User: The target is 6-carboxy-5,6,7,8-tetrahydropterin synthase from Clostridium.

Target sequence: MNTYYKFKFYINGRHSVTFGTNKSNIHPHTWEVVLIMKTKLDEEVNFTIFEKKLEEYFSNYEGKYLNELDEFIDINPTMENMGKILCEDIKALVDDEVLILKKIEISENPMRTYIIETI

Starting nanobody: EVQLQASGGGFVQPGGSLRLSCAASGYSSTYLLMGWFRQAPGKEREFVSAINLYNESSTYYADSVKGRFTISRDNSKNTVYLQMNSLRAEDTATYYCAPMRLRDLGTSTDRIRYWGQGTQVTVSS

The predicted pose of the binder on its target:
Amino acid sequence: MNTYYKFKFYINGRHSVTFGTNKSNIHPHTWEVVLIMKTKLDEEVNFTIFEKKLEEYFSNYEGKYLNELDEFIDINPTMENMGKILCEDIKALVDDEVLILKKIEISENPMRTYIIETI
Amino acid sequence: EVQLQASGGGFVQPGGSLRLSCAASGYSSTYLLMGWFRQAPGKEREFVSAINLYNESSTYYADSVKGRFTISRDNSKNTVYLQMNSLRAEDTATYYCAPMRLRDLGTSTDRIRYWGQGTQVTVSS
Repeated sequence: MNTYYKFKFYINGRHSVTFGTNKSNIHPHTWEVVLIMKTKLDEEVNFTIFEKKLEEYFSNYEGKYLNELDEFIDINPTMENMGKILCEDIKALVDDEVLILKKIEISENPMRTYIIETI
Repeated sequence: EVQLQASGGGFVQPGGSLRLSCAASGYSSTYLLMGWFRQAPGKEREFVSAINLYNESSTYYADSVKGRFTISRDNSKNTVYLQMNSLRAEDTATYYCAPMRLRDLGTSTDRIRYWGQGTQVTVSS
């Protein structure tokens, strides 16, 4: 039997994205970020420490115009690129914890979700 | 405001050791790494080492310093260290610390947003 924890976070922000020669207007989104975590063998989870780390991390995006953030100066701030950056950063944030990131899902509307599975 | 202060440089003979310190504050917590870089006269800045500020066992080294340099962090102080052993003449440079993002690893130093003042390391026979 495999067991997992699901965590949900929301980022309210604005962005503008470029596809080819077309650049969108600045527009707001609420991005839903879902993390699927697995516990390491026989470990009790201290959710308070883990959740505090993630809340601090996500606060850097909250209420921001993403295109102005250091992370996106040279990266088009699409949902997909956001998801890739979040995935790498969150893996590194939790590397020593009793939790292992298995999957991240990011969505800007309920009809479409971008999913990244880790190795 | 970002504050970065590298210290601990000096003059040392080949084979000697030095320990550099970086005191850092004021940068976004999305910078998950603290890095050491160096610049020899007439050369570009190059990556030396980095440590994950959330997982101190996660460390990174340029091939030229692996096995000789050790990066670490003092949890009781907001300070990152670079222990440099078995120093060689080619290690002579100004050493800088800088906050890094994960995706800055293996890329041009032009992507580094914040630089502090450096500390001089001179290795002379």

Model: All structures and binding outcomes here are predicted by a model, and none is measured experimentally.

User: Numbering each chain sequentially, with the starting nanobody as the reference, what does R101E in CDR3 do?

Model: Predicted affinity falls. Binder R101 hydrogen-bonds to the backbone of target D70, while the glutamate design has no reliable pose. A negative charge is probably unwelcome beside the target's acidic D70 and E71.

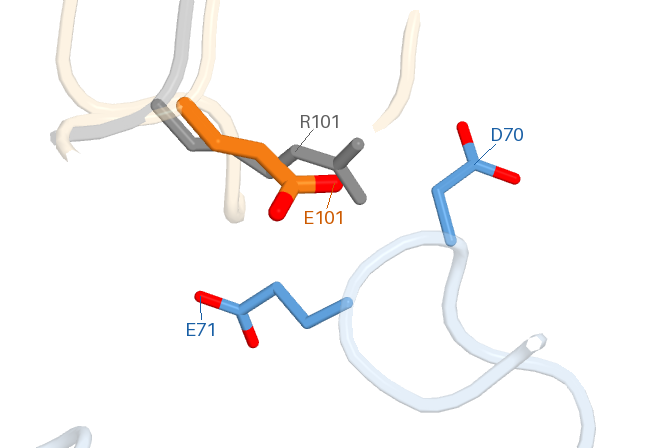
R101E beside target D70 and E71, with the old side chain gray, the new one orange and target residues blue. In every panel, a dashed line is a polar contact in that particular model; some don't hold up in repeat predictions, and the text doesn't count them.

User: What about N55Y in CDR2?

Model: It is predicted to impair binding. Binder N55 only grazes target A92, D95 and D96, and with tyrosine the model cannot place the nanobody confidently. The ring may be too bulky here.

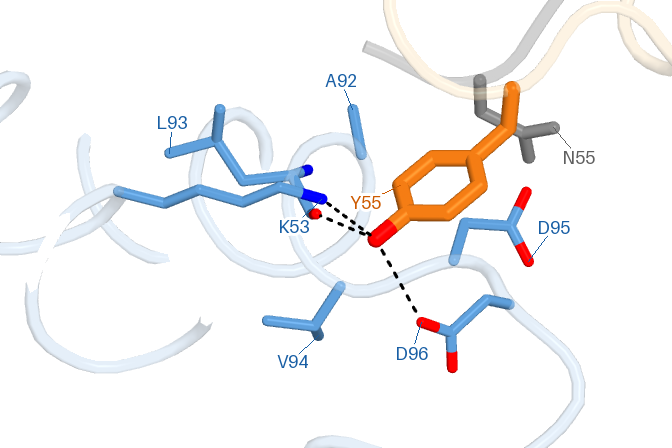
N55Y with target A92, D95 and D96.

User: And T30S, N52Y, Y54I and R113Y together?

Model: This design is less likely to bind, by the model, and its pose is uncertain. In the reference, binder T30 sits against target Y57, N60, Y61 and E71, binder N52 hydrogen-bonds to the target's A92 backbone, binder Y54 rests on target L93, and binder R113 pairs with target D70. With all three CDRs altered, no single mutation can be blamed.

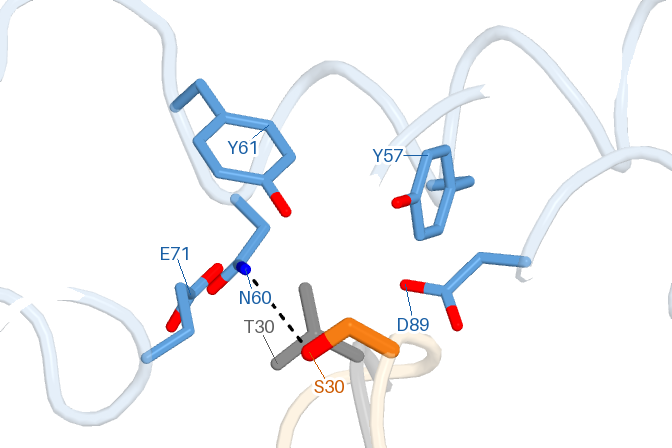
T30S with target Y57, N60, Y61 and E71.

User: How do T30D, N55K, R101K and R111K fare?

Model: Predicted affinity falls sharply, and no dependable pose emerges. Binder T30 hydrogen-bonds to target E71, so aspartate there could bring like charges together. The lysines may also matter, although binder R111 only brushes target D74.

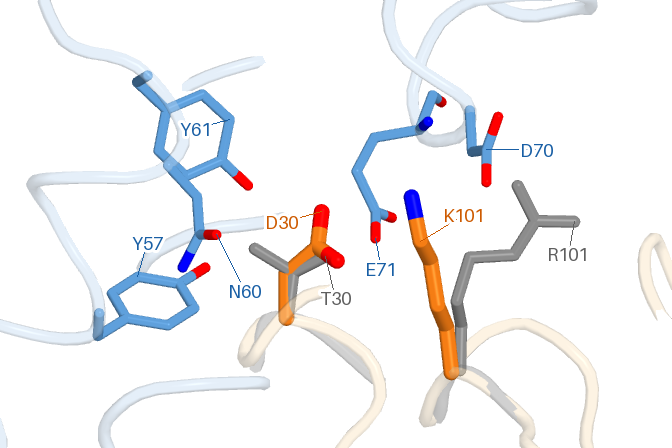
T30D and R101K, laid onto the reference pose, near target N60, D70 and E71.

User: What if R101G removes that side chain?

Model: It is predicted to be neutral, so the reference stays. Glycine gives up the hydrogen bond to target D70, while binder L32 gains packing on target Y57 and binder Y54 on target E56. The arginine seems dispensable, suggesting that glutamate's problem is the charge it adds.

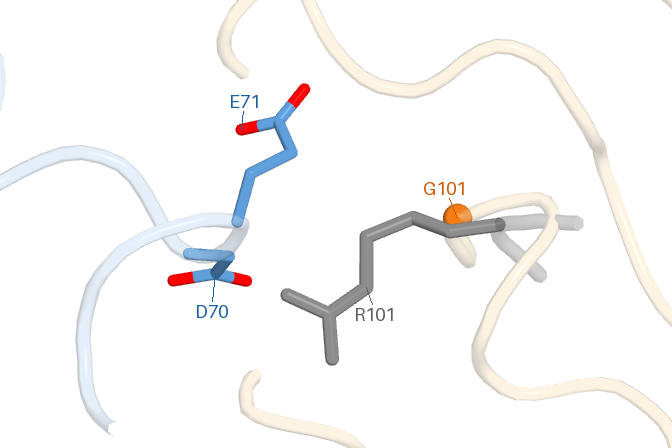
R101G beside target D70 and E71.

User: What comes of T30G, L53I, S58K and R113K?

Model: Predicted affinity holds about level, and none is kept. Binder G30 loses the threonine's packing but hydrogen-bonds to target E71 through its backbone. Binder K58 turns a hydrogen bond to target D95 into a salt bridge, and binder K113 preserves the pairing with target D70. Neither residue at binder position 53 makes steady contact. Gains and losses may cancel.

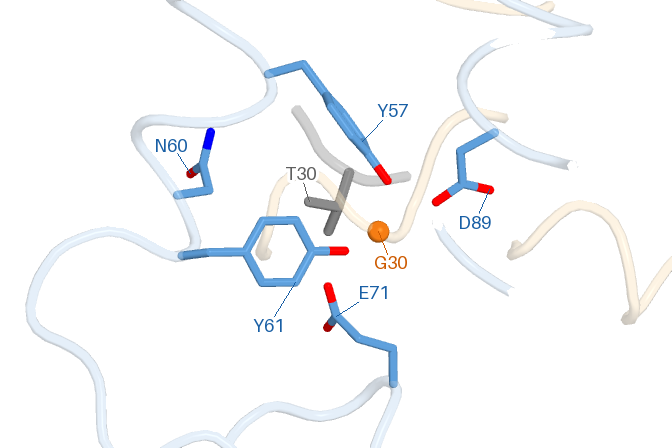
T30G with target Y57, N60, Y61 and E71.

User: And S28T, S29D, Y54L and R101G?

Model: They are predicted to weaken binding greatly, leaving the pose unresolved. The binder's original serines hydrogen-bond to target N60, and its Y54 lies on target L93. Since R101G alone is tolerated, suspicion falls on the others, perhaps the aspartate placed near target E56.

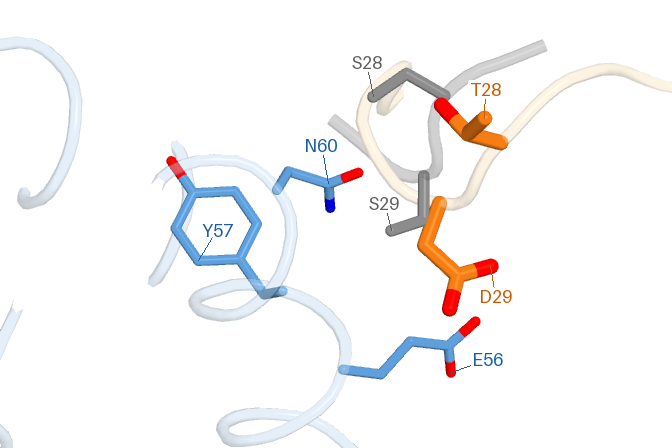
S29D and S28T, laid onto the reference pose, near target E56, Y57 and N60.

User: What does L32Y in CDR1 do?

Model: It is predicted to be deleterious. Binder L32 lies against target D89 on a helix, whereas tyrosine yields no trustworthy pose. There may be too little room for an aromatic ring.

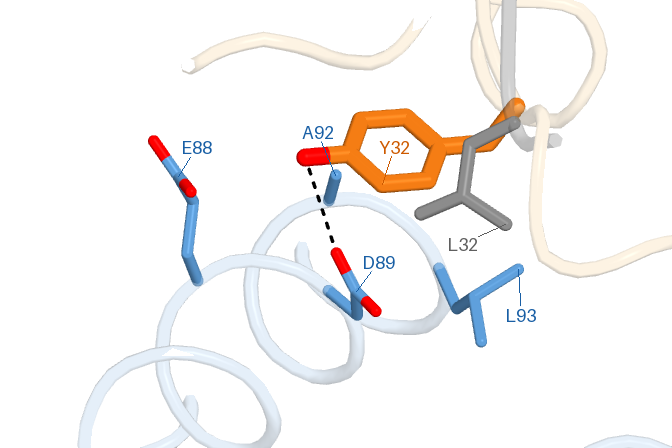
L32Y with target E88, D89, A92 and L93.

User: How about N55F?

Model: Predicted affinity falls, with the nanobody's placement in doubt. Phenylalanine lacks tyrosine's hydroxyl yet fares similarly, which suggests that the ring itself suits the polar loop at target D95 and D96 poorly.

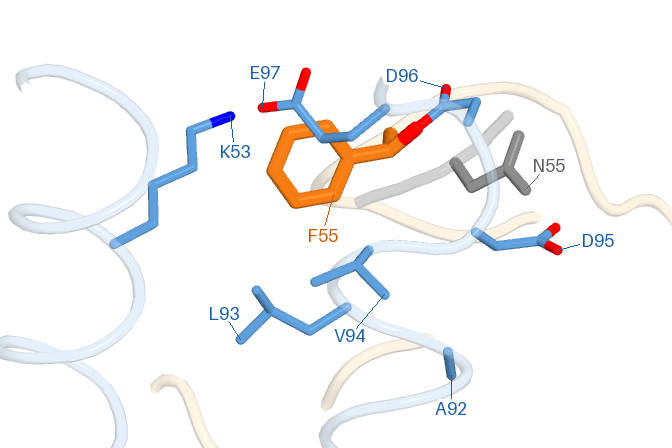
N55F with target A92, D95 and D96.

User: What happens with L102V in CDR3?

Model: Predicted affinity rises substantially, and this becomes the reference. Leucine touches target E88 and A92, while valine keeps only E88. Elsewhere, binder L32 gains packing on target L93 and binder Y54 on target K53, though binder S28 and T30 lose contact with target N60 and Y57, respectively. The shorter side chain may let the loops settle better against the helices.

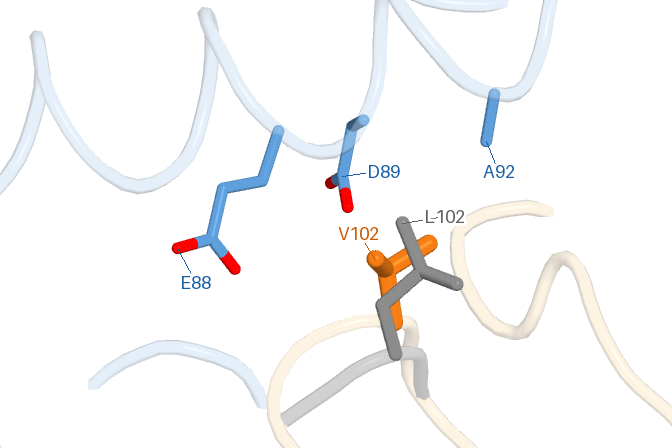
L102V with target E88, D89 and A92.

User: And R101K on that background?

Model: It is predicted to weaken binding. Lysine still packs against target E71 and adds a salt bridge to it, but loses the hydrogen bond to target D70's backbone. Binder N55 also switches from target D95's side chain to its backbone. These contacts do not clearly explain the drop.

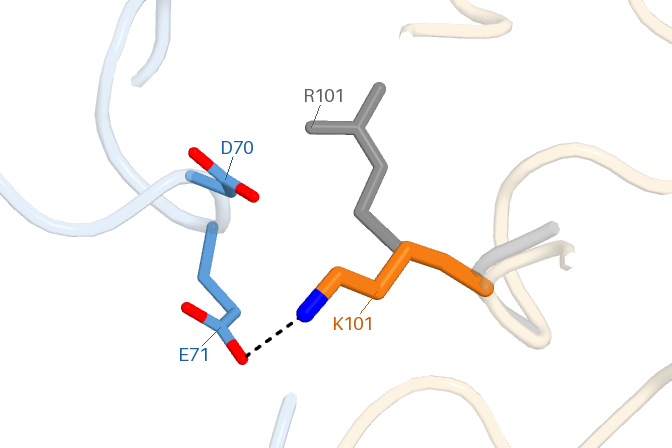
R101K beside target D70 and E71.

User: What about S28D, N55Q, E56P and R101K together?

Model: The set is predicted to be beneficial and becomes the reference. Binder D28 packs against target N60, which serine only skims. The longer binder Q55 hydrogen-bonds to the backbone of target L93 and D95, and binder K101 pairs with target E71. Binder P56 makes no steady contact, but may stiffen CDR2 and removes a negative charge near an acidic surface. Since R101K alone lowers predicted affinity, the gain presumably depends on its companions, though none is isolated.

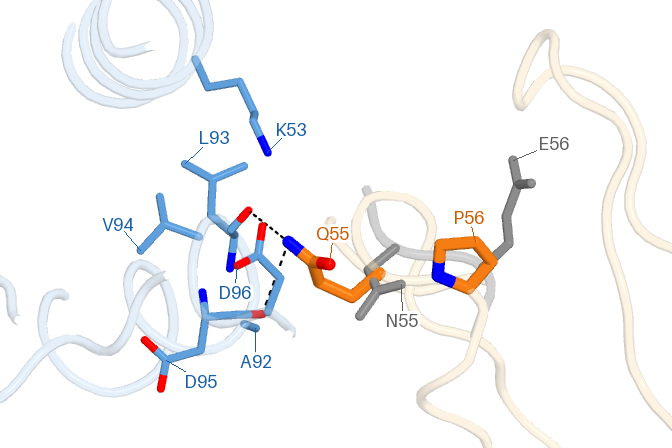
N55Q and E56P near target L93, D95 and D96.

User: How do D28L, L32P, Q55N and R113K compare?

Model: By the model, this design is far less likely to bind, and it has no convincing pose. Proline could distort CDR1 where binder L32 meets target D89 and L93, and asparagine may not match the reach of binder Q55. The mutations facing target N60 and D70 could contribute too.

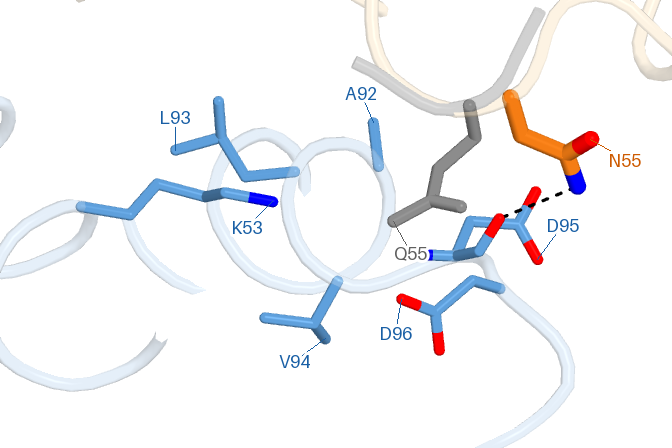
Q55N with target L93, D95 and D96.

User: And D28N, Y31L, N52D and R113G?

Model: Predicted affinity falls steeply, and the model settles on no clear pose. Leucine and glycine cannot reproduce binder Y31's hydrogen bond and binder R113's salt bridge to target D70. Aspartate at binder position 52 also lacks the amide that probably donates to target A92's backbone. Any of these, or D28N beside target N60, might be responsible.

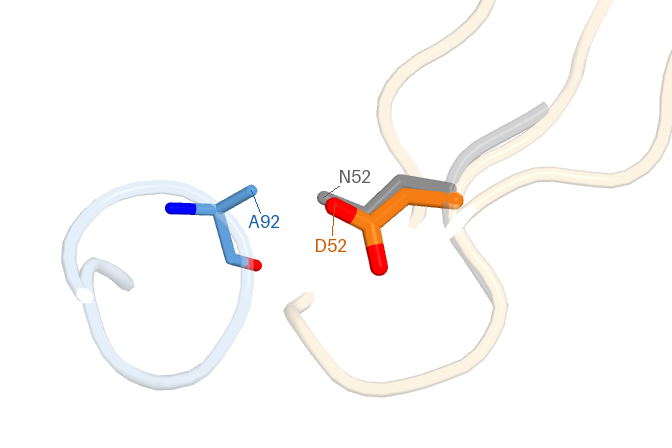
N52D, laid onto the reference pose, beside target A92.

User: What do D28S, L32I, T107A and R113K give?

Model: They are predicted to be neutral, and the reference stands. Binder S28 loosens the contact with target N60, while binder I32 keeps target D89 and trades L93 for A92. Binder K113 retains the salt bridge to target D70, and binder position 107 has no steady contact either way. These look like roughly even exchanges.

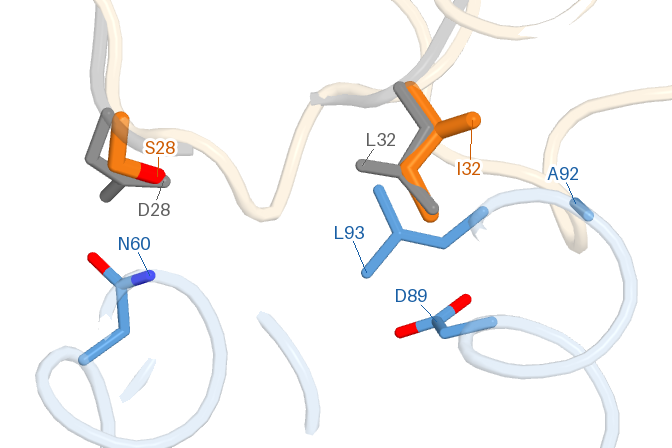
L32I and D28S with target N60, D89, A92 and L93.

User: What about S29N, Q55S, V102L and R113K?

Model: They are predicted to impair binding severely. Binder N29 keeps target N60 but loses target E56, and binder K113 still pairs with target D70. Binder S55 hydrogen-bonds to the backbone of target A92, D95 and D96, and binder L102 regains target A92, so the contacts alone hardly explain the result. Undoing L102V is a plausible cause, given its large predicted benefit alone.

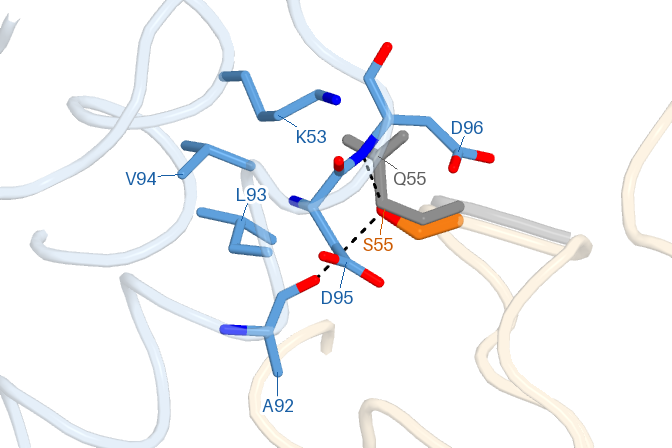
Q55S with target A92, D95 and D96.

User: And L32V, Y54E, V102S and R113Y?

Model: Predicted affinity falls markedly, without a credible pose. The binder side chains facing target D89, L93 and E88 all become smaller or more polar, and the charge opposite target D70 disappears. Lost hydrophobic packing is a reasonable guess, but the effects cannot be separated.

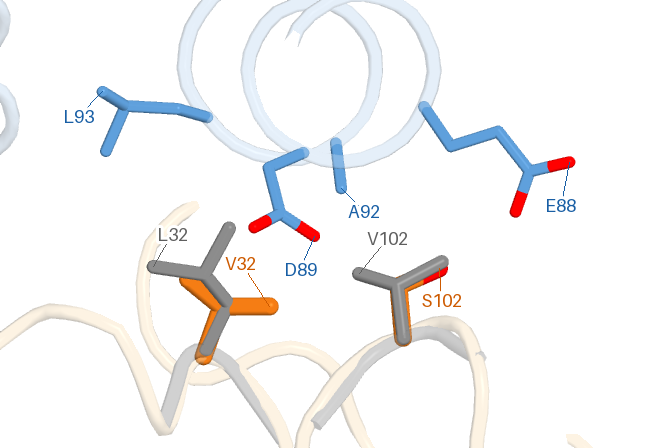
V102S and L32V, laid onto the reference pose, near target E88, D89, A92 and L93.

User: What happens with L32I, S58N, T107A and R113Y?

Model: This design is predicted to strengthen binding and becomes the reference. Binder I32 adds target A92 to its packing on D89 and L93. Binder Y113 replaces the salt bridge to target D70 with a hydrogen bond, while binder K101 and R103 take up salt bridges to that aspartate and binder Y31 lets go of it. Binder positions 58 and 107 make no steady contact before or after. L32I and T107A also appear in a neutral design and R113Y in deleterious ones, so the predicted gain may depend on the combination.

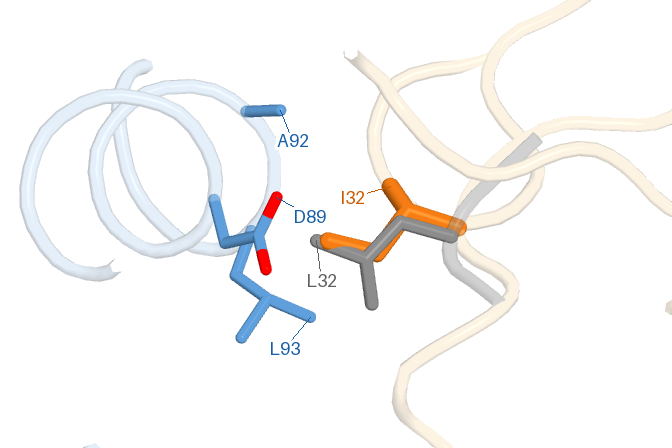
L32I with target D89, A92 and L93.

User: Which design is best overall, and what does this target want?

Model: That latest reference is best, with a confidently modelled interface and much higher predicted affinity than the start. It carries S28D, L32I, N55Q, E56P, S58N, R101K, L102V, T107A and R113Y.

Final nanobody: EVQLQASGGGFVQPGGSLRLSCAASGYDSTYILMGWFRQAPGKEREFVSAINLYQPSNTYYADSVKGRFTISRDNSKNTVYLQMNSLRAEDTATYYCAPMKVRDLGASTDRIYYWGQGTQVTVSS

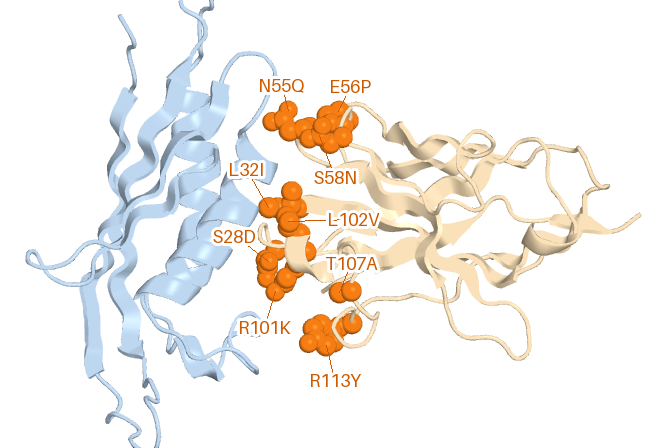
The final complex, with the target pale blue, the binder pale orange and side chains that differ from the start as orange spheres.

The predictions favor positive and hydrogen-bonding side chains along the target's acidic loop. Binder K101 pairs with target D70 and E71, binder R103 with target D70, and binder R111 with target D74, while binder Y113 hydrogen-bonds to target D70.

Against the helix spanning target E88 to L93, they favor modest aliphatic side chains: leucine or isoleucine at binder position 32 and valine at 102, the clearest single gain. Binder Y54 covers target K53 and L93, and the amides of binder N52 and Q55 reach the target's backbone at A92, L93 and D95. Small polar residues at binder positions 28 to 30 meet target N60.

The predictions disfavor glutamate at binder position 101, tyrosine at 32, tyrosine or phenylalanine at 55, and probably a return to leucine at 102. An added salt bridge or hydrogen bond does not by itself ensure higher predicted affinity.